The starting design is a 92-residue helical minibinder aimed at ribosome-binding factor A from an Elusimicrobiota bacterium. Every structure and binding effect described here is computed; none is measured.

The target: MISRRLERVNELLLREIANFVLENQPPDTGLLTFTSVKTTDDLMSARVFYSVLGSDAEKTRAAEALNGMKYDLTRSMRRLESLRRIPVLEFVWDETPERAARINELIQRIHTEEPPPPAPRRRKRPEGQ

The starting binder: GLSKAEQSGVMNLITLHAETFFRMIMFNVDPEGLADNKEFVGAIESKTASILSRAKKLAETASREEVIKFAADELNELGRWVLREAKRIKAQ

The two are predicted to dock like this:
């Protein structure tokens, strides 16, 4: 079971990271969304999961921008009395929104394209992604 | 323009990102109590719906990339508006 202290640290980090990035995000980095934070038990590091709505170029710029903001973000968080130690941040891509959308799009193509003749009723897994 | 299937796909992608984005934004303004402010929440919902409607209309004539760019830009602007509006309400 994750401790209540660690849960509060994850929530605080998520809030502070999201607020800082929304106010300081450079242009042409798409829509940056932070989905969760997972901090190690010893508070030495934290994985920050994010997604981007944007072009491949914007996704690349977003990853670069996040890494470029680490120093200033860490400095901003050091001013928070509630954190005795600021974990080293690692930004990790979260494909969940894009994976869900891709599966739905495939389902819609099946319904809008000429339907194949009835096949064996139990079709296994057009959604392998 | 995009086919019907492509329009539906890009709008689903945009909607999922918008929902996730505003869940994050509302987490930042709540527990400061603004999630219980119906006027504030209603304005966010109305503005979001307007962005999605305009993106859907744009998808009839524009490329997937153009629609995504429009939506991302508009949602980013709305996110900044939400943060400014939250500060204004708390300063009252």
């Amino acid at each position: 079971m994750i401790s209540r202290r660690l849960e509060r640290v994850n929530e605080l980090l998520l809030r502070e990271i999201a607020n800082f990035v929304l106010e300081n995000q450079p242009p042409d980095t798409g829509l940056l969304t932070f989905t969760s934070v997972k901090t190690t038990d010893d508070l030495m590091s934290a994985r920050v999961f994010y997604s981007v709505l944007g072009s491949d170029a914007e996704k690349t710029r977003a990853a670069e921008a996040l890494n470029g903001m680490k120093y200033d973000l860490t400095r901003s968080m050091r001013r928070l009395e509630s954190l005795r130690r600021i974990p080293v941040l690692e930004f990790v891509w979260d494909e969940t929104p894009e994976r869900a959308a891709r599966i739905n799009e495939l389902i819609q193509r099946i319904h809008t394209e000429e339907p194949p003749p009835p096949a064996p009723r139990r079709r296994k897994r057009p959604e392998g992604q | 323009g995009l086919s019907k299937a492509e329009q539906s796909g890009v709008m689903n992608l945009i909607t999922l990102h918008a929902e996730t984005f505003f869940r994050m934004i509302m987490f930042n303004v709540d527990p400061e109590g603004l999630a219980d402010n119906k006027e504030f929440v209603g304005a966010i919902e109305s503005k979001t719906a307007s962005i999605l409607s305009r993106a859907k209309k744009l998808a009839e004539t524009a490329s997937r990339e153009e629609v995504i760019k429009f939506a991302a830009d508009e949602l980013n602007e709305l996110g900044r508006w939400v943060l400014r509006e939250a500060k204004r309400i708390k300063a009252q």

The binder's first helix lies across the target's strands, around Thr33 and Leu53, and reaches helices on either side, near Leu22 and Ala101. Its third helix adds contacts with the target's Leu22, Leu31 and Leu53. Each step mutates the running best, initially this design.

## Step 1: Ala5 and His17

With leucine in place of both Ala5 and His17, is the complex more or less stable? Less stable, by prediction. Leu5 settles against the target's Gln108 and Arg109, but Leu17 loses histidine's contacts with the target's Ser51 and Val52. That loss may outweigh the added packing.

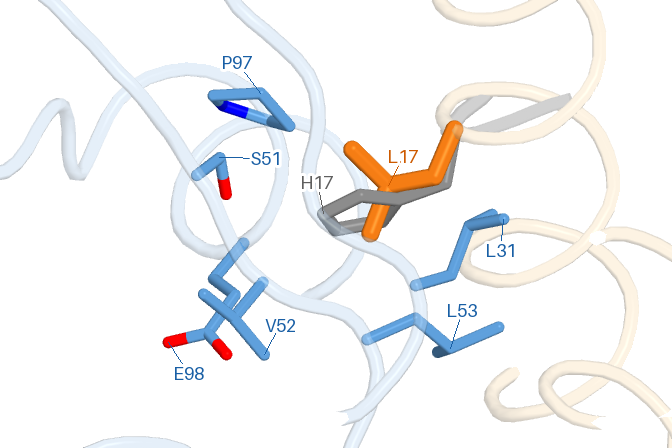
Leucine replaces His17 near the target's Ser51, Val52 and Leu53, with the old side chain gray, the new one orange and the target blue. These views use one predicted model apiece and draw its polar contacts as dashes; a bond that most other predictions lack is treated as absent in the text.

## Step 2: His17, Leu75, Arg80 and Lys87

Is asparagine in place of His17, with valine for Leu75 and tyrosine for Arg80 and Lys87, better, worse or a tie? Far worse, the prediction says, with no reliable placement on the target. Shortening two packing side chains could contribute, as could removing Lys87's salt bridge to the target's Glu23.

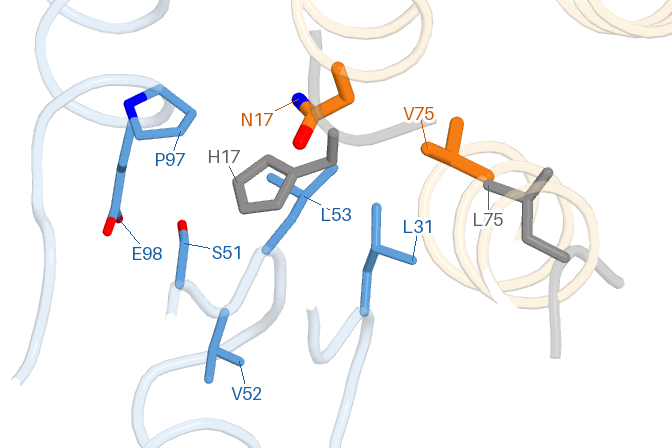
Asparagine replaces His17 and valine replaces Leu75, near the target's Leu31 and Leu53.

## Step 3: Phe21 and Leu75

Is it worth putting tyrosine in place of Phe21 and phenylalanine in place of Leu75? Not for binding; little change is expected. Both still rest on the target's Leu31, and Tyr21 keeps its Leu22 contact, so the extra bulk finds no new partner.

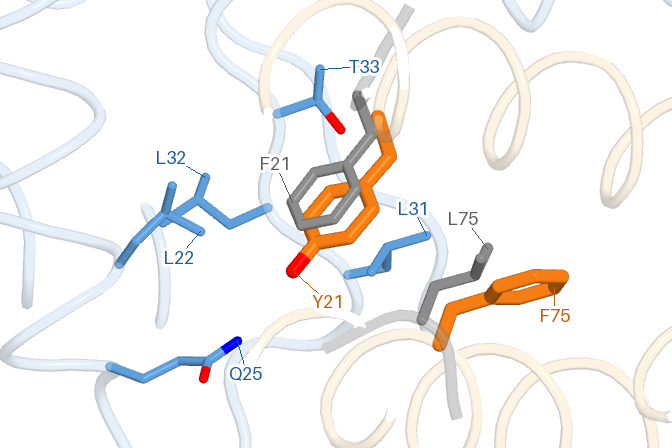
Tyrosine replaces Phe21 and phenylalanine replaces Leu75, beside the target's Leu22 and Leu31.

## Step 4: Leu16, His17, Asn28 and Asn76

How does the binder fare with glutamine in place of Leu16 and His17, lysine for Asn28 and aspartate for Asn76? It is predicted to be far worse, and its position becomes uncertain. Plausibly, glutamine suits the target's Ala100 and Ala101 less than leucine does, and lysine is repelled by its Arg15.

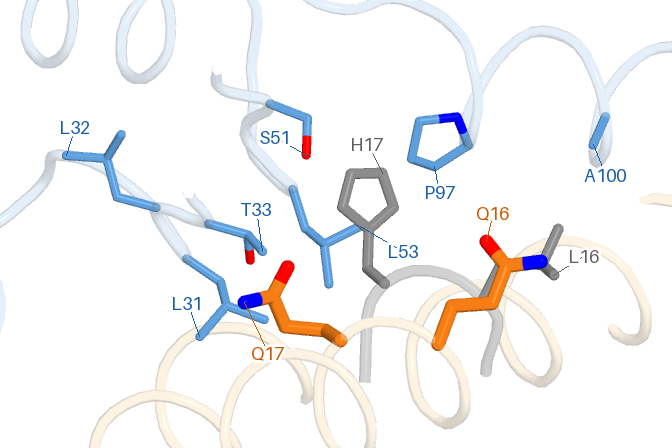
Glutamines replace Leu16 and His17, overlaid on the earlier pose near the target's Leu53, Pro97 and Ala100.

## Step 5: Thr20 and Asn28

What is the net effect of asparagine in place of Thr20 and aspartate in place of Asn28? Essentially none is predicted. Asn20 only grazes the target's Thr33, where threonine packed. Asp28 touches the target's Arg15 and now Asn19, but forms no salt bridge despite its charge.

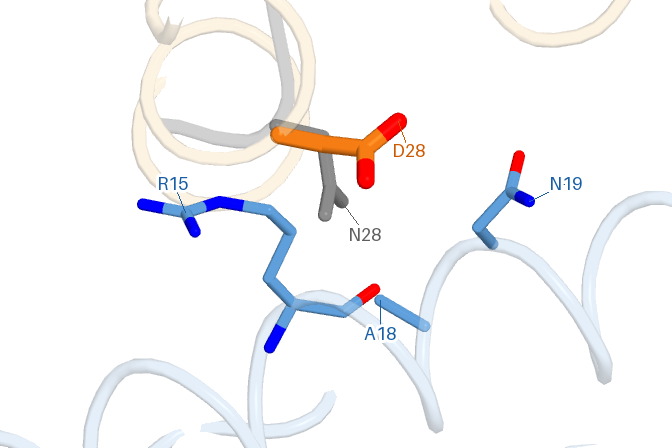
Aspartate replaces Asn28 beside the target's Arg15 and Asn19.

## Step 6: Asn12, Ile68, Gly79 and Leu83

What happens to binding strength with aspartate in place of Asn12, valine for Ile68, leucine for Gly79 and tyrosine for Leu83? Computed strength holds about level. Asp12 hydrogen-bonds to the target's Asn104, and Val68 keeps isoleucine's contacts. Leu79 reaches the target's Leu22, but Tyr83 leaves it for Glu23, so gains and losses may cancel.

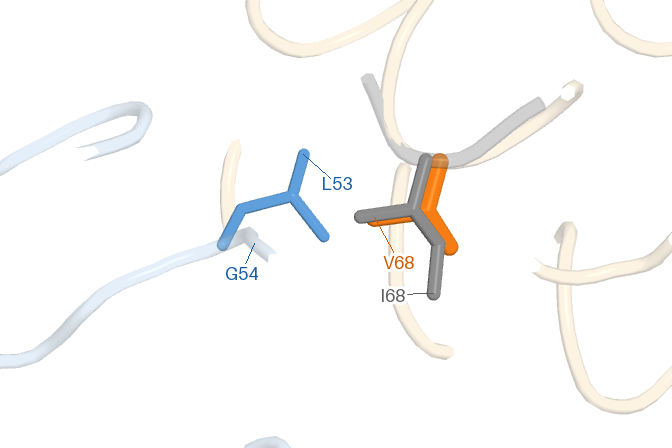
Valine replaces Ile68 beside the target's Leu53 and Gly54.

## Step 7: Ser8, Phe27, Ala72 and Asn76

Does stability rise or fall with proline in place of Ser8 and Ala72, tyrosine for Phe27 and arginine for Asn76? The modelled complex is about equally stable. Tyr27 hydrogen-bonds to the target's Glu11 but loses Arg15, while Arg76 preserves the bond to the target's Gly30 backbone. Prolines usually strain helices; the contacts don't explain why these are tolerated.

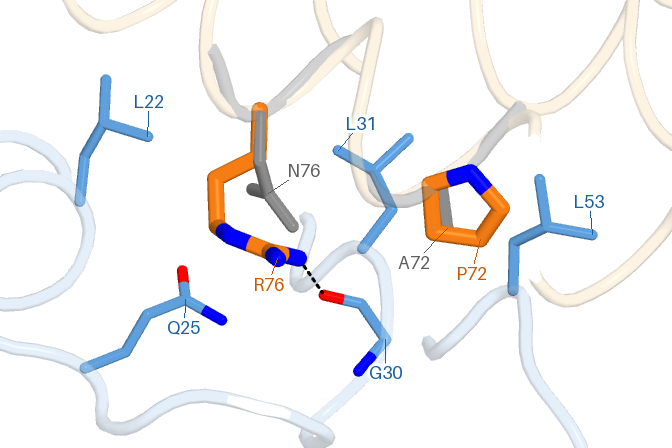
Arginine replaces Asn76 and proline replaces Ala72 near the target's Gln25, Gly30 and Leu31, with the old binder overlaid on the new pose.

## Step 8: His17 and Asn76

Better, worse or a tie for isoleucine in place of His17 and threonine in place of Asn76? Predicted to be far worse, with no trustworthy pose. Both newcomers branch close to the backbone, which may hamper the fit that His17 had against the target's strands and Asn76 had at its Gly30.

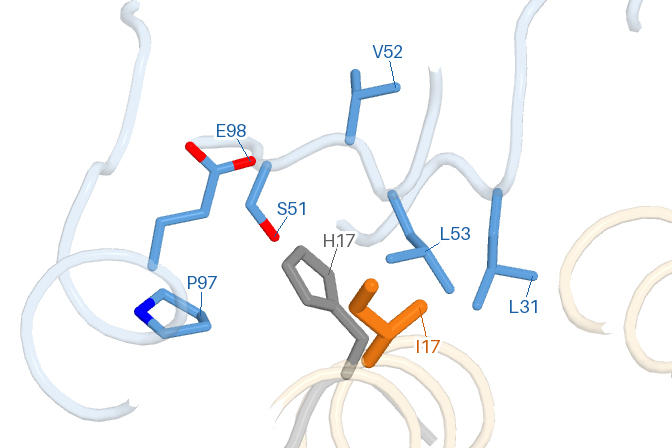
Isoleucine replaces His17, overlaid on the earlier pose near the target's Ser51, Val52 and Leu53.

## Step 9: Gly9 and Gly79

Would arginine in place of Gly9 and phenylalanine in place of Gly79 pay off? No real change in binding is expected. Arg9 forms a salt bridge with the target's Glu105 but sits near its like-charged Arg109, perhaps offsetting the benefit. Phe79 meets the target's Leu22, while the binder's Asn76 slips off Leu31.

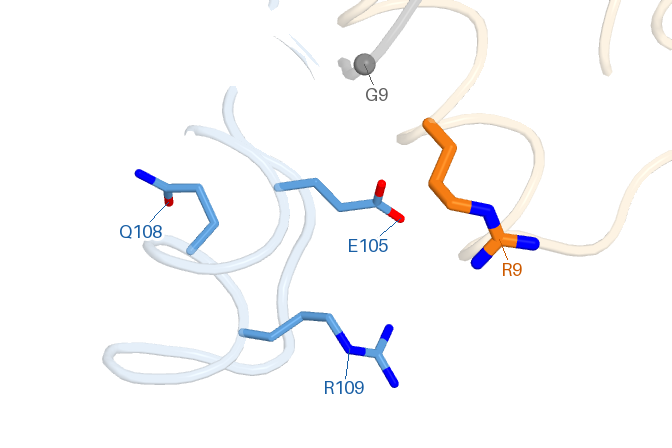
Arginine replaces Gly9 near the target's Glu105 and Arg109.

## Step 10: Leu16, Phe21, Ala72 and Leu83

How does isoleucine in place of Leu16 and Phe21, with tryptophan for Ala72 and histidine for Leu83, compare? It gives a far worse predicted binder, with no dependable pose. Ala72 sits close against the target's Gly30 and Leu31, so crowding by tryptophan is one possible cause.

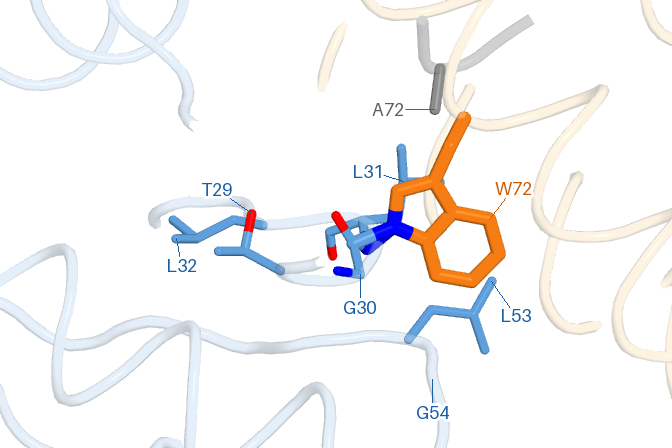
Tryptophan replaces Ala72 near the target's Gly30, Leu31 and Leu53.

## Step 11: Ser8, His17, Leu75 and Asn76

What is the net result of valine in place of Ser8, tyrosine for His17, methionine for Leu75 and tryptophan for Asn76? A predicted loss in binding. Tyr17 adds hydrogen bonds to the target's Ser51 and Val52, and Trp76 packs widely. However, the bond to the target's Gly30 disappears and the binder's Ile14 leaves Leu53, suggesting that the larger rings disturb the fit.

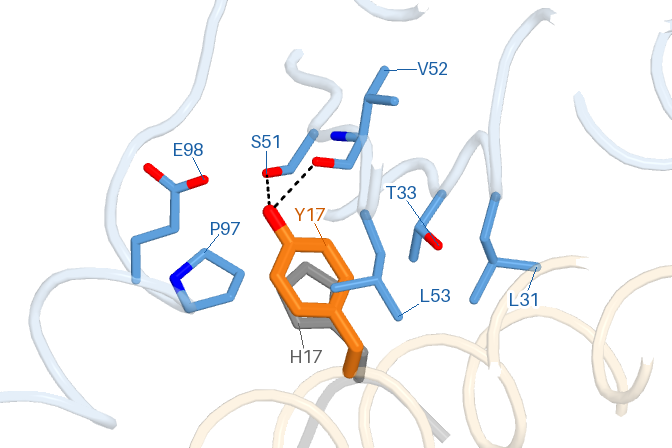
Tyrosine replaces His17 near the target's Ser51, Val52 and Pro97.

## Step 12: Asn12 and Phe21

How does binding strength respond to valine in place of Asn12 and tryptophan in place of Phe21? Predicted strength increases, making this the running best. Val12 keeps the target's Asn104 and adds Ala100 and Ala101, whose methyl groups suit a small nonpolar partner. Trp21 holds the target's Leu31 but loses Leu22, and His17 gains a hydrogen bond to the target's Ser51. Both mutations carry forward; neither is tested alone.

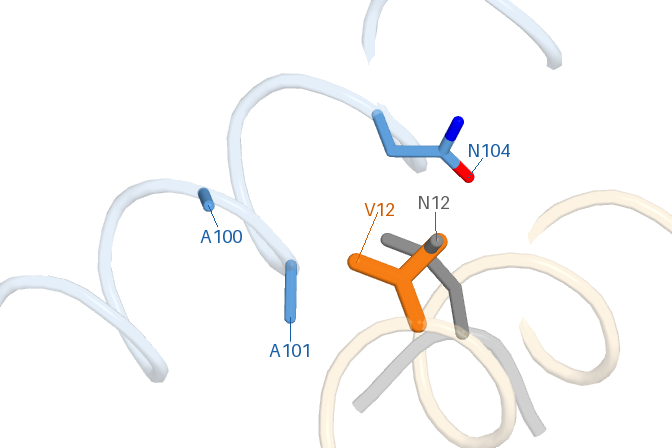
Valine replaces Asn12 beside the target's Ala100, Ala101 and Asn104.

## Step 13: Trp21 and Phe27

Is the complex more or less stable with valine in place of Trp21 and glutamine in place of Phe27? About equally stable, as modelled. Gln27 loses the target's Leu14 and only brushes Arg15. Val21 still reaches the target's Leu31, suggesting that this contact needs no ring.

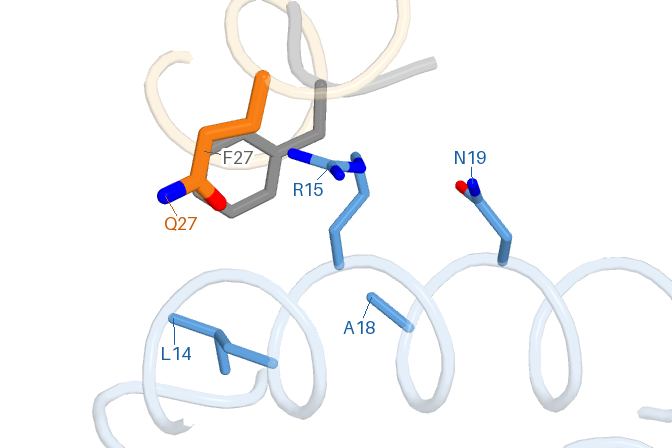
Glutamine replaces Phe27 near the target's Leu14 and Arg15.

## Step 14: Ala5, Ser8, Ile68 and Ala72

Where does glycine in place of Ala5, with phenylalanine for Ser8, methionine for Ile68 and serine for Ala72, land? Far worse, by prediction. Gly5 gives up packing on the target's Gln108 and Arg109, and Phe8 trades a hydrogen bond to its Asn104 for packing. Met68 and Ser72 retain their predecessors' contacts. Glycine may also loosen the helix, but the contacts hardly explain so large a drop.

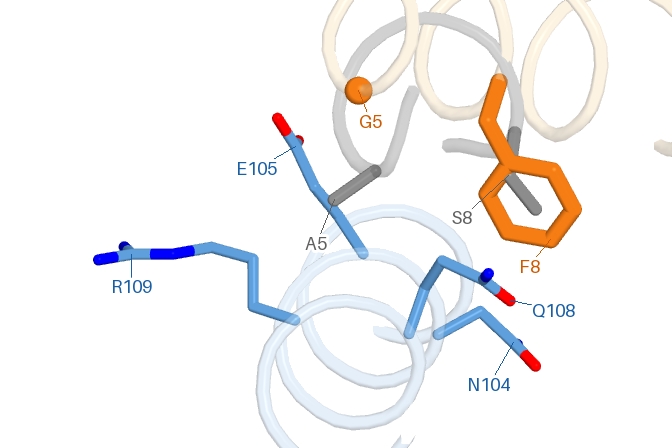
Glycine replaces Ala5 and phenylalanine replaces Ser8, near the target's Asn104, Gln108 and Arg109.

## Step 15: His17 and Met24

Is methionine in place of His17, with leucine in place of Met24, worth having? Probably not; binding is predicted to fall. Met17 covers the same target residues but lacks the hydrogen bond to Ser51. Leu24 trades the target's Thr33 for Leu14, and Phe27 loses its packing. Either mutation could be responsible.

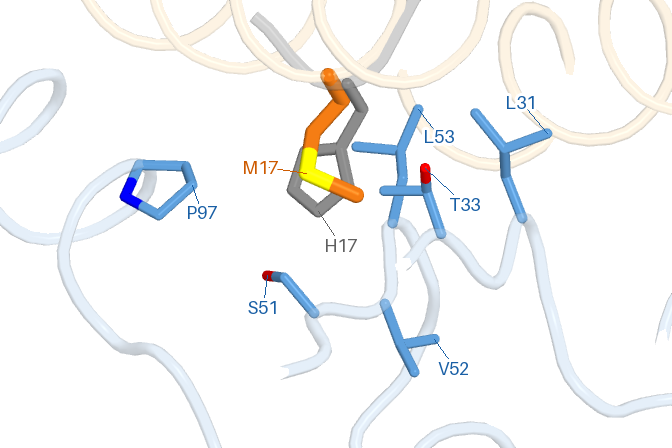
Methionine replaces His17 near the target's Thr33, Ser51 and Leu53.

## Step 16: Leu13, Leu16, Phe27 and Lys69

What kind of binder results from glycine in place of Leu13, aspartate for Leu16, isoleucine for Phe27 and histidine for Lys69? A worse one, in the prediction, and its pose shifts. Gly13 abandons the target's Leu53, Pro97, Glu98 and Ala101, Asp16 leaves Pro97, and Ile27 loses Leu14. His69's new hydrogen bond to the target's Glu58 apparently cannot replace that packing.

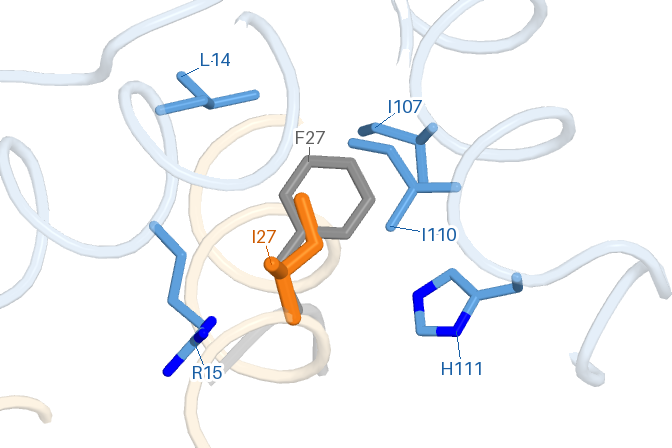
Isoleucine replaces Phe27 near the target's Leu14 and Arg15, with the old binder overlaid on the new pose.

## Step 17: Ser8, Trp21, Asn28 and Glu39

What is the net effect of alanine in place of Ser8, phenylalanine for Trp21 and Asn28, and arginine for Glu39? Little or none is predicted. Phe21 regains the target's Leu22, while Phe28 rests only on its Asn19. Hydrogen bonds from positions 8 and 28 are lost, and Arg39 stays off the interface.

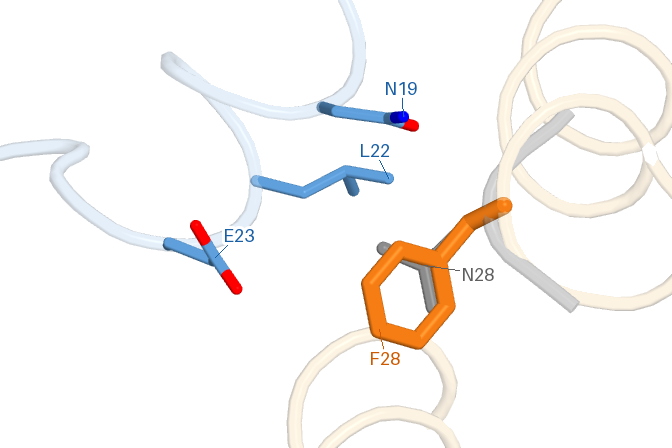
Phenylalanine replaces Asn28 near the target's Asn19, Leu22 and Glu23.

## Step 18: Trp21, Asn28, Pro31 and Ser46

How is binding strength affected by alanine in place of Trp21 and Ser46, phenylalanine for Asn28 and serine for Pro31? It is predicted to increase, and all four mutations are kept. Ala21 still touches the target's Leu31. Phe28 now packs against the target's Leu22 and Glu23 while preserving the backbone hydrogen bond to Asn19, perhaps because the smaller residue at 21 leaves room. His17's hydrogen bond moves to the target's Thr33. Ser31 and Ala46 make little or no contact, though they could act through the fold.

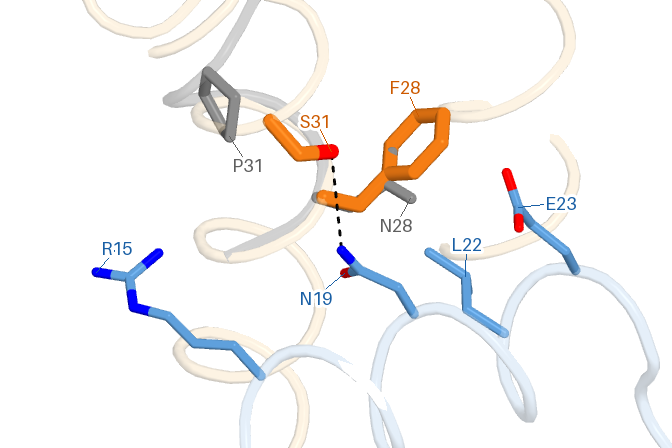
Phenylalanine replaces Asn28 and serine replaces Pro31, near the target's Arg15, Asn19, Leu22 and Glu23.

## What this target wants

The best design overall carries Val12, Ala21, Phe28, Ser31 and Ala46. It is predicted to bind far better than the start, with a confidently modelled interface.

The final binder: GLSKAEQSGVMVLITLHAETAFRMIMFFVDSEGLADNKEFVGAIEAKTASILSRAKKLAETASREEVIKFAADELNELGRWVLREAKRIKAQ

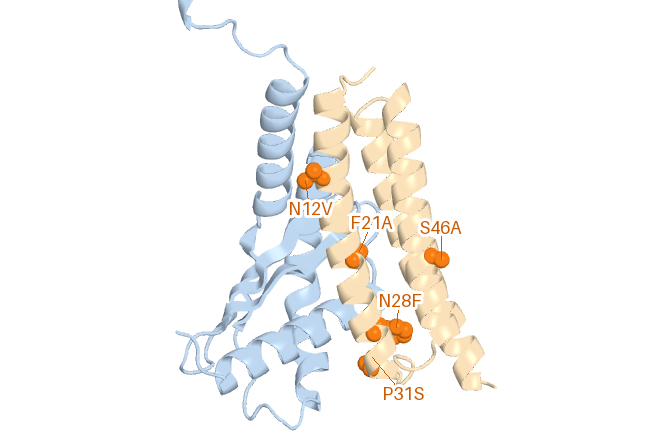
The final complex shows the target in pale blue, the binder in pale orange and side chains that differ from the start as orange spheres.

The predictions favor a largely nonpolar first helix: a small hydrophobic residue at 12 for the target's Ala100 and Ala101, leucines at 13 and 16 around its Pro97, and methionine at 24 against its Thr33 and Phe34. Position 21 needs little bulk to reach the target's Leu31, and alanine there works alongside phenylalanine at 28, which covers the target's Leu22.

They also favor histidine at 17, which both packs and hydrogen-bonds against the target's strands. Every variant replacing it fares worse, though each carries other mutations too. On the third helix, the favored pattern is hydrophobic side chains at 68 and 75, a compact one at 72, and a donor at 76 for the target's Gly30 backbone.

The predictions argue against glycine at 5 or 13, polar residues at 16 and tryptophan at 72, with the same caveat. Added bulk at 79 and an extra salt bridge from position 9 bring no predicted gain in the combinations tried.